Scientist: The starting design is a 65-residue minibinder against a DUF1643 domain-containing protein from Bacillales.

The target sequence is: MKTTKSTMKTEATYDDEMRNKYLIRKEWDKNKRKALVIMKNAGQADEIMQDQTTMYVINNLSKLEYGVVHIVNLFPSIEEDEAKESAIENLKCIQEAIAKVADVIIAVGKGVETNKKAVERLNMILAVLLDKKANILQIETNYGRKGFHPLYPAVKHQWKLVPYEVSDKVNE

The starting binder is: MSEEEIKKKKRELKALMEENGYPMEGVPIEQITAQDIQDILSMLRNDEADPKVIKLAQEIYNAMQ

A model of the two together, with the target as the first chain:
């Protein structure tokens, strides 16, 4: 019989009213690679309670030899109650997180390209990532399709990370 | 709904998801669990997918309860 031990250090960052969730940080091995994962909408997870999306993010990153994740969203509002101030603070939190990681993984899902507001938010973040010269990645299927949400059936159990291609329009 | 009717609905879901831009190669659709369908629903809602796809997935989930 063999017993192993581990710890998980968790943090969550909110606005004062607890209506916006800007960032969840999970650390299970400080000596391993660190990632920022960018998703579309804040879910119901907090620093303790996990949802299915967060579970698969941590499991896949652990399989890929990461030890720390920062999880952020295009839209930080927990109840989809958007305010201009939340967008500014959200971007500030993302900018600070970029400095703390080796890789940034775009996992916003398929629907972003048909949502003008989501495209706008993603482009603002991509501009910061390019300015900081971040290593930008995305999830690929075994069939070469890219840009998926973590729960997409073909990828949810085993991610494959590839470079994210940024549009020349964003660089202008 | 019988097990065979559920499997038929699952095959219909796979086809409808493919029509809506979700490649489903290698997904063993007839063997997916109720939790797998909940994960699909979460993804489809995140993506603001066609309500017809969401409705079919929800119907299958409800039938599996």
């Amino acid at each position: 019989m063999k017993t192993t031990k581990s710890t998980m250090k968790t943090e969550a960052t909110y606005d004062d009213e607890m209506r916006n969730k800007y960032l969840i940080r999970k650390e299970w091995d400080k000596n391993k690679r660190k990632a920022l994962v960018i998703m579309k909408n804040a879910g119901q997870a907090d620093e303790i309670m996990q949802d299915q999306t967060t579970m698969y993010v941590i499991n896949n990153l652990s399989k890929l030899e990461y030890g720390v994740v920062h999880i952020v969203n295009l839209f930080p509002s927990i109840e989809e109650d958007e305010a201009k101030e939340s967008a500014i603070e959200n971007l500030k939190c993302i900018q600070e997180a970029i400095a703390k990681v080796a890789d940034v993984i775009i996992a916003v899902g398929k629907g972003v390209e048909t949502n003008k507001k989501a495209v706008e938010r993603l482009n603002m973040i991509l501009a910061v990532l390019l300015d900081k010269k971040a290593n930008i990645l995305q999830i690929e299927t075994n069939y070469g399709r890219k840009g998926f949400h973590p729960l997409y059936p073909a990828v949810k159990h085993q991610w494959k990370l590839v470079p994210y291609e940024v549009s020349d329009k964003v660089n202008e | 709904m019988s097990e065979e009717e559920i499997k038929k609905k699952k095959r219909e879901l796979k086809a409808l998801m493919e029509e809506n831009g979700y490649p489903m190669e290698g997904v063993p659709i007839e063997q997916i669990t109720a939790q797998d369908i909940q994960d699909i629903l979460s993804m489809l809602r995140n993506d603001e997918a066609d309500p017809k796809v969401i409705k079919l997935a929800q119907e299958i989930y409800n039938a599996m309860q």

How does it sit on the target?

Colleague: Every structure and binding effect here is a computed prediction, with no measurement behind it. The binder uses a loop and its second helix, mostly against target loops. Its Y22, P23, E25 and V27 lie along the target's K110, Y143, R145, F148, Y152 and P153. From the helix, I40 and M43 also meet P153, while D36 and D39 pair with the target's K156. Further along, the binder's N46, D47 and E48 reach the target's K40, N115 and the stretch from V108 to G111. This design is the first baseline, and any variant that beats the baseline replaces it.

Scientist: True or false: changing the binder's D to A at position 39 weakens predicted binding.

Colleague: True, it weakens. D39 forms a salt bridge with the target's K156 and a hydrogen bond with Q52. Alanine still touches L151 but can make neither polar bond, which probably explains the decline.

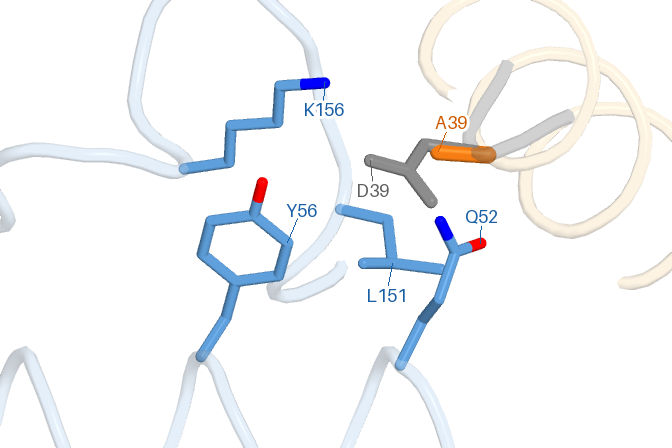
D to A at position 39 beside target Q52, Y56, L151 and K156, with the old side chain gray, the new one orange and target residues blue. Dashes in these pictures mark polar contacts in a single prediction; the text goes by what most predictions agree on, which may be fewer bonds.

Scientist: Should I expect S to T at position 42 to boost binding?

Colleague: Yes, a large boost is predicted. Serine only grazes the target's L151, whereas threonine packs against it. The added methyl group plausibly fills space beside that leucine while the hydroxyl is retained. Elsewhere, the binder's M43 loses contact with L151 and its E25 gains a salt bridge to the target's R145. T42 goes into the baseline.

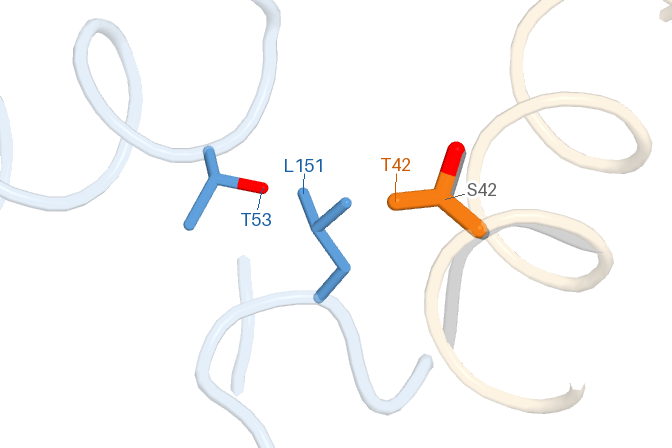
S to T at position 42, with target T53 and L151.

Scientist: Does E to D at position 25, together with Q to D at position 35, help or hurt?

Colleague: It hurts predicted binding. The shorter D25 stays against the target's Y143 but loses the salt bridge to R145, and D35 gives up glutamine's contact with the target's Q52. Neither substitution is isolated, and those lost contacts need not be the cause.

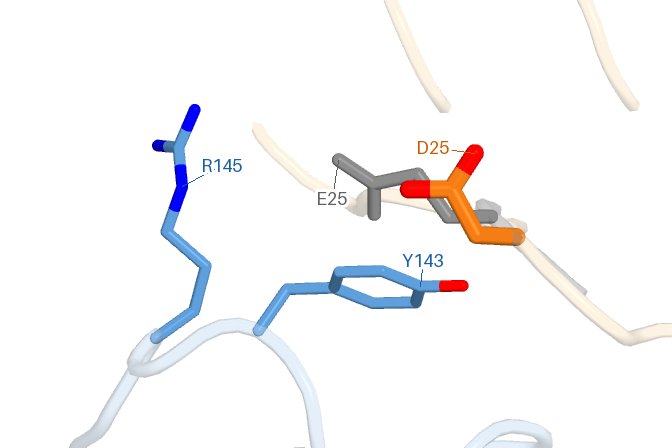
E to D at position 25, with target Y143 and R145.

Scientist: True or false: P to V at position 23 makes a weaker binder.

Colleague: True, much weaker in the prediction. Valine keeps the contact with the target's R145 and the backbone hydrogen bond to Y152, but loses F148. Its binder neighbors slip too: Y22 from F148, M24 from P153 and E25 from its salt bridge. Proline restricts the backbone, so it may hold this whole loop in shape.

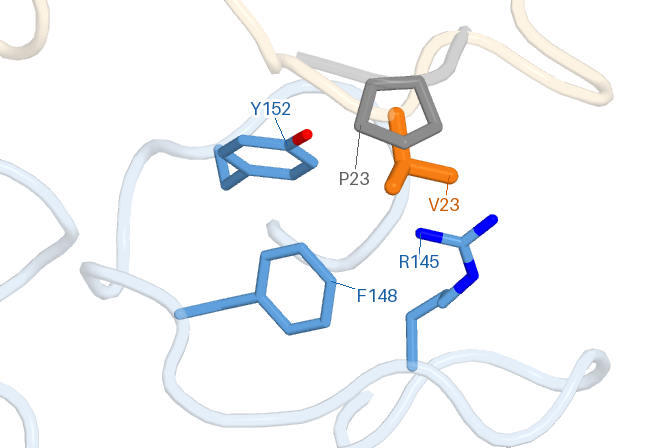
P to V at position 23, with target R145, F148 and Y152.

Scientist: Should I expect a boost from I to V at position 40 with E to D at position 48?

Colleague: No, expect essentially no change. Valine still rests on the target's P153. Aspartate loses the hydrogen bond to the target's N115 but keeps the salt bridge with its K40. Both shorter residues seem to preserve the essential chemistry, though the baseline stays as it is.

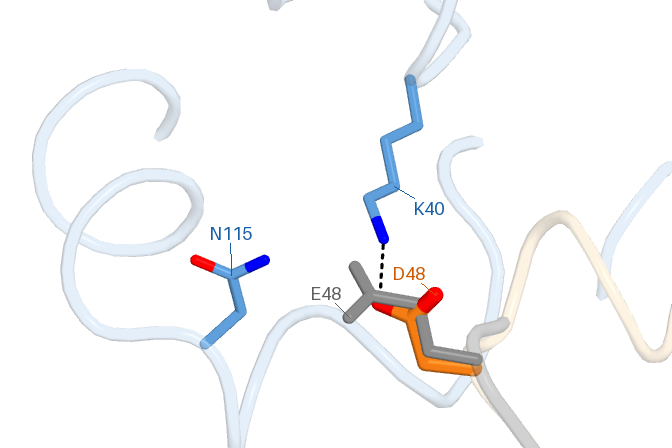
E to D at position 48, with target K40 and N115.

Scientist: Does I to L at position 40 help or hurt?

Colleague: It hurts, according to the prediction. Leucine also reaches the target's P153, but the binder's Y22 and P23 come off F148, and its M24 comes off P153. Isoleucine and valine both branch next to the backbone, while leucine branches further out, so its shape may disturb the nearby loop.

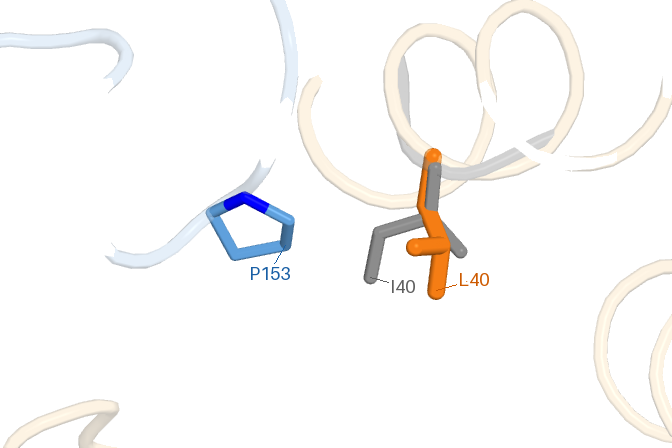
I to L at position 40, with target P153.

Scientist: True or false: K to L at position 10 plus V to A at position 53 weakens binding.

Colleague: True, predicted binding falls. These binder positions lie in the first and third helices, and neither touches the target steadily before or after. The contacts offer no explanation, though an effect on the binder's own fold is conceivable.

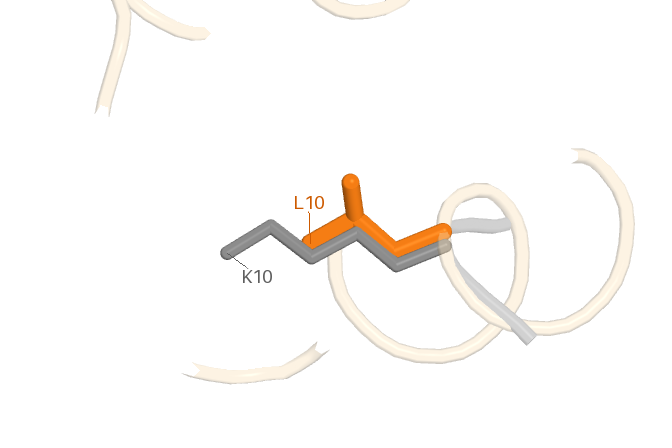
K to L at position 10, with no target residue close enough to draw.

Scientist: Should I expect E to N at position 48 to boost binding?

Colleague: No, expect a steep decline. Glutamate bonds with the target's K40 and N115, and asparagine hardly reaches either. The binder's Y22 and M24 also lose packing. Asparagine is about the size of the aspartate tolerated in the earlier pair, which points to the missing negative charge.

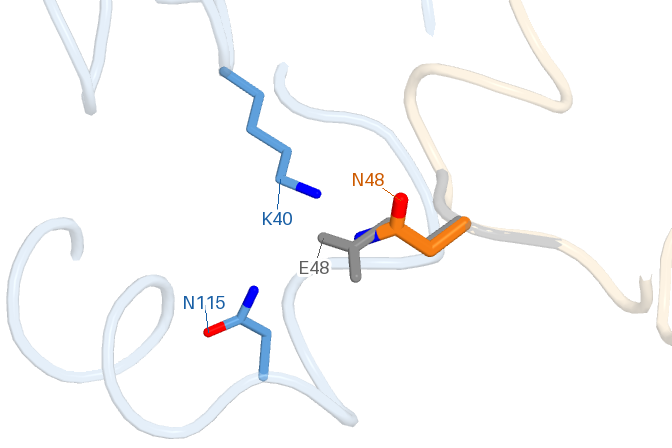
E to N at position 48, with target K40 and N115.

Scientist: What about G to T at position 21 with P to F at position 23: help or hurt?

Colleague: The pair is predicted to hurt. Threonine, like glycine, only brushes the target. F23 keeps the target's R145 but loses F148 and the backbone hydrogen bond to Y152, while the binder's Y22 leaves K110 and F148. Glycine and proline both favor distinctive backbone shapes, so either replacement could distort the loop.

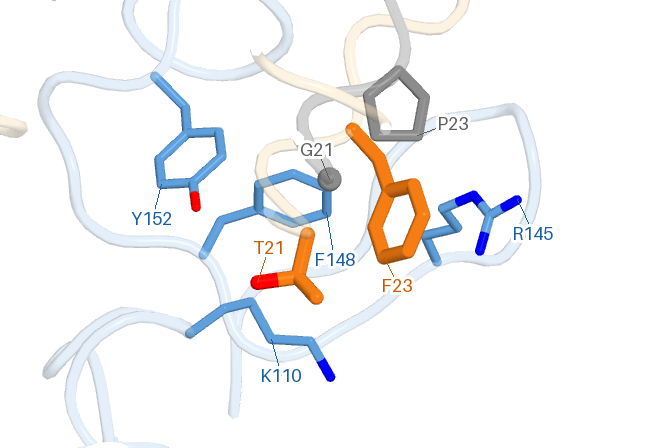
P to F at position 23 and G to T at position 21, with target K110, R145, F148 and Y152.

Scientist: True or false: D to E at position 47 weakens binding.

Colleague: True, the modelled binding is weaker. Glutamate keeps aspartate's contacts with the target's G109 and K110 and adds hydrogen bonds to Y152 and the G111 backbone. However, the binder's Y22 loses K110 and F148, and its P23 loses the bond to Y152. The longer side chain may gain its contacts at the loop's expense.

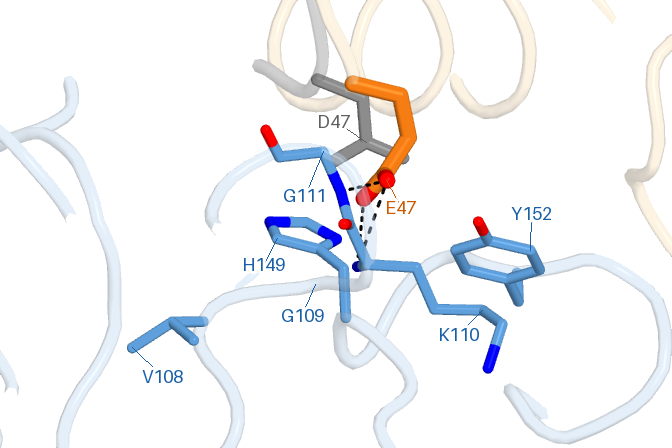
D to E at position 47, with target V108 through G111, H149 and Y152.

Scientist: Should I expect a boost from G to L at position 26 and E to Q at position 48?

Colleague: No, a decline is predicted. Leucine packs against the target's Y143, which glycine scarcely meets. Glutamine hydrogen-bonds to the target's K40 and N115 but cannot form a salt bridge. That fits a preference for charge at 48, although L26 could contribute, since the binder's nearby M24 and E25 also lose contacts.

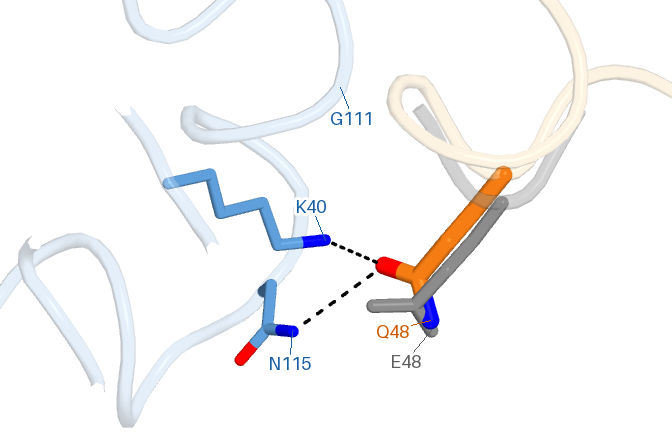
E to Q at position 48, with target K40, G111 and N115.

Scientist: Does Y to S at position 22 help or hurt?

Colleague: It hurts in the prediction. The tyrosine lies against the target's K110, F148 and Y152, and serine is too small to cover that surface. The loop shifts, with the binder's P23 leaving R145 and F148 and bonding to the target's A154 backbone. The new contacts apparently cannot make up for the ring.

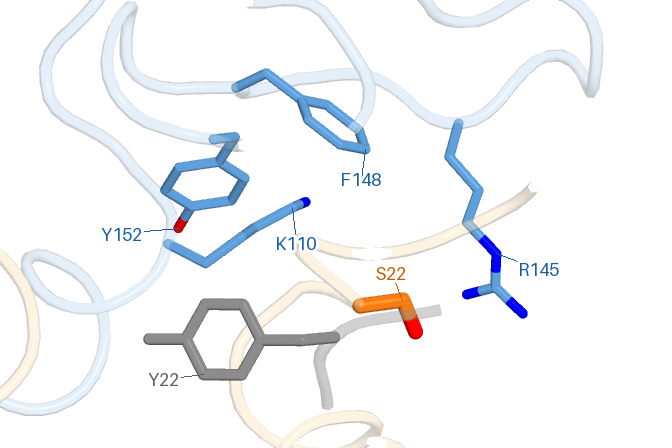
Y to S at position 22, with target K110, R145, F148 and Y152.

Scientist: True or false: N to R at position 46 gives a weaker binder.

Colleague: True, it is predicted to be weaker. Asparagine nestles against the target's K40 and H149 and hydrogen-bonds to the V108 backbone. Arginine retains only the bond from its own backbone to K40. It is probably too long for this spot, and it brings positive charge near a lysine.

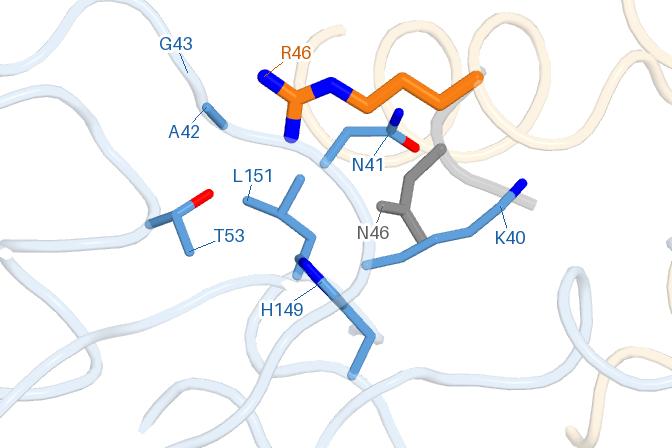
N to R at position 46, with target residues including K40, N41, H149 and L151.

Scientist: Should I expect N to Q at position 46 to boost binding?

Colleague: No, expect a large decline. Glutamine keeps the backbone bond to the target's K40 and gains a hydrogen bond to H149, but loses asparagine's packing and its bond to V108. The amide is the same, so length seems to matter. Why it fares even worse than arginine is unclear from the contacts.

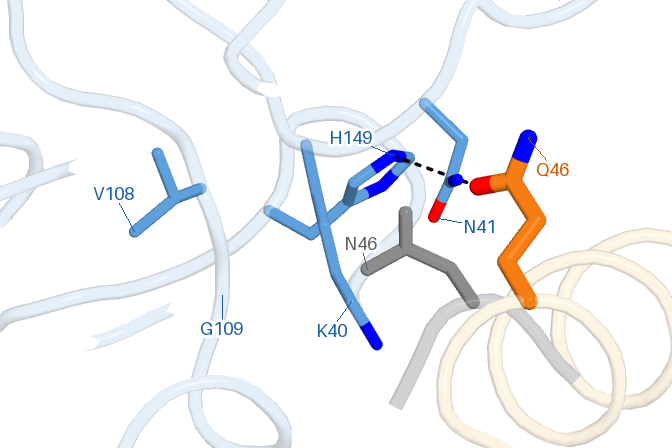
N to Q at position 46, with target K40, N41, V108, G109 and H149.

Scientist: Does D to Q at position 39, combined with I to L at position 40, help or hurt?

Colleague: It hurts predicted binding badly. Q39 hydrogen-bonds to the target's Y56 and K156, but the salt bridge and the bond to Q52 are gone. L40 still meets P153, with the same loop contacts lost as before. Leucine alone costs less, suggesting that neutralizing position 39 adds to the damage.

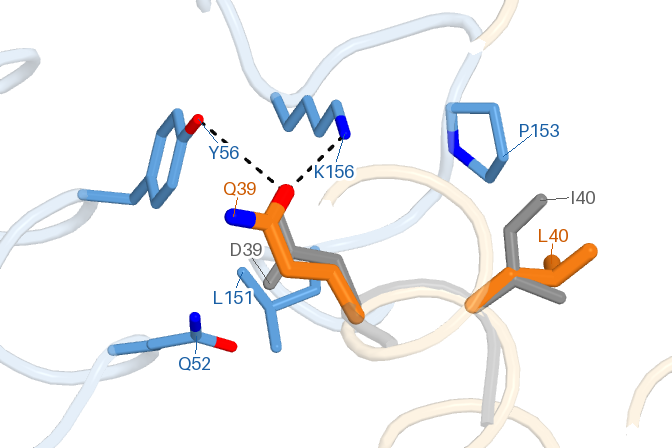
D to Q at position 39 and I to L at position 40, with target Q52, Y56, L151, P153 and K156.

Scientist: True or false: E to I at position 25 with Q to L at position 35 weakens binding.

Colleague: False, predicted binding barely shifts, and the baseline stands. I25 rests on the target's Y143 without the R145 salt bridge, and L35 leaves Q52. The two aspartates lose those same contacts and fare worse, so neither contact looks essential. Their decline may instead reflect something about aspartate, such as added negative charge at 35.

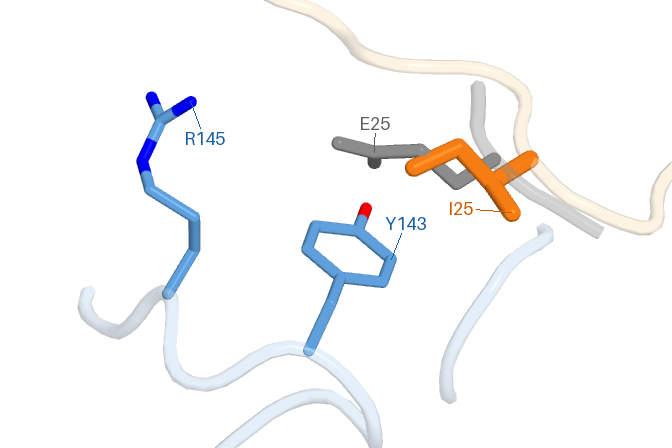
E to I at position 25, with target Y143 and R145.

Scientist: Should I expect D to Y at position 47 to boost binding?

Colleague: No, a large drop is predicted. Tyrosine reaches the target's V108, G109, G111 and H149 but loses aspartate's hydrogen bond to the K110 backbone. As with glutamate, the binder's Y22 comes away from K110 and F148. A larger residue here seems to interfere with the loop's seating.

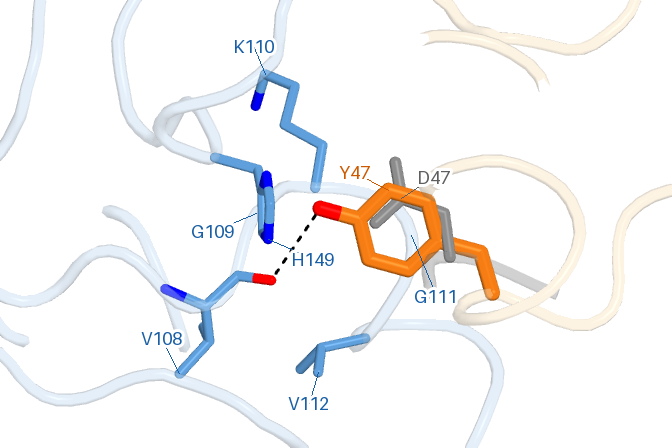
D to Y at position 47, with target V108 through V112 and H149.

Scientist: Does E to D at position 18, along with I to F at position 32, help or hurt?

Colleague: It helps predicted binding, and both substitutions join the baseline. Position 18, in the first helix, has no steady target contact either way. Neither does I32, but phenylalanine reaches from that loop position onto the target's P153, and the binder's M43 regains L151. Aromatic rings pack well against proline, making F32 the likelier contributor, though no variant separates the two.

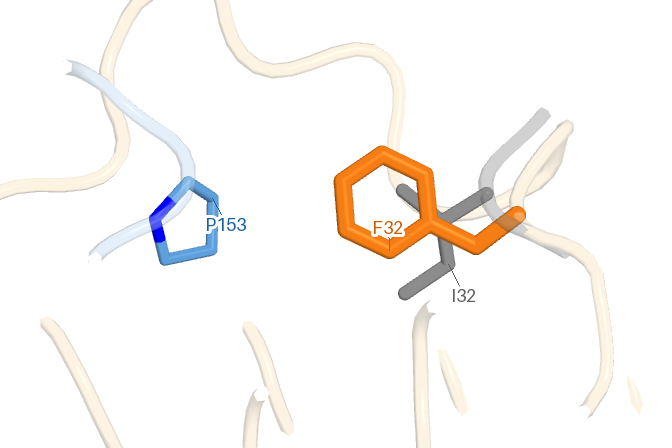
I to F at position 32, with target P153.

Scientist: True or false: D to Y at position 39 plus D to K at position 47 weakens binding.

Colleague: True, predicted binding is far weaker, and the binder has no reliable placement from which to read new contacts. The pair removes the acid facing the target's K156 and puts a positive charge where aspartate meets K110. Either could be disruptive.

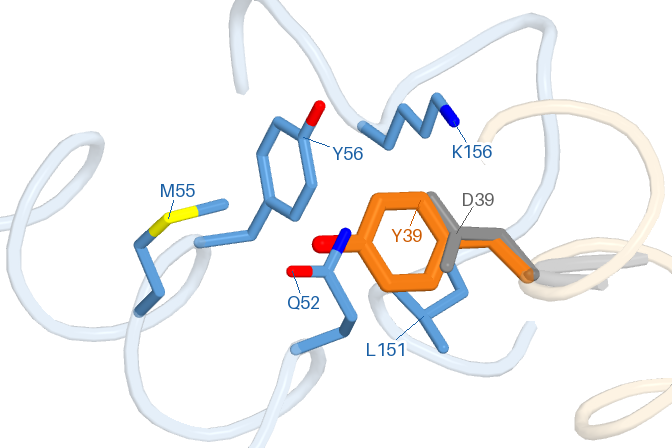
D to Y at position 39, laid onto the earlier design's pose, with target Q52, M55, Y56, L151 and K156.

Scientist: Which design comes out best overall?

Colleague: The one carrying S to T at position 42, E to D at position 18 and I to F at position 32. It is predicted to bind far better than the start, with a confidently modelled interface.

Its sequence is: MSEEEIKKKKRELKALMDENGYPMEGVPIEQFTAQDIQDILTMLRNDEADPKVIKLAQEIYNAMQ

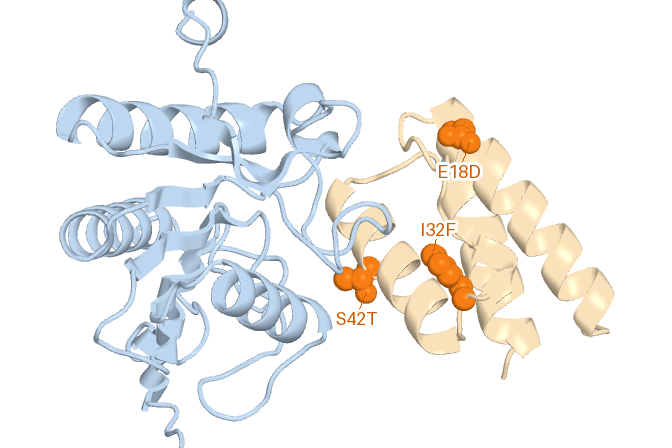
The whole final complex, with the target pale blue, the binder pale orange and the side chains that differ from the start as orange spheres.

Scientist: So what does this target want from a binder?

Colleague: The predictions favor close packing over the target's F148, L151, Y152 and P153. On the binder, that means an aromatic ring at 22, proline at 23, threonine at 42 and isoleucine, or perhaps valine, at 40, with M43 in the middle and probably phenylalanine at 32. They favor acids on either side, at 39 facing the target's K156 and at 48 facing its K40. Along the target's V108 to K110 backbone, they favor the short polar side chains of the binder's N46 and D47. Positions 25 and 35 appear more forgiving, though not of aspartate at both.

They argue against neutralizing 39 or 48, lengthening 46 or 47, or using leucine at 40. Be wary, too, of any new contact that comes with pulling the binder's Y22 to M24 loop off the target.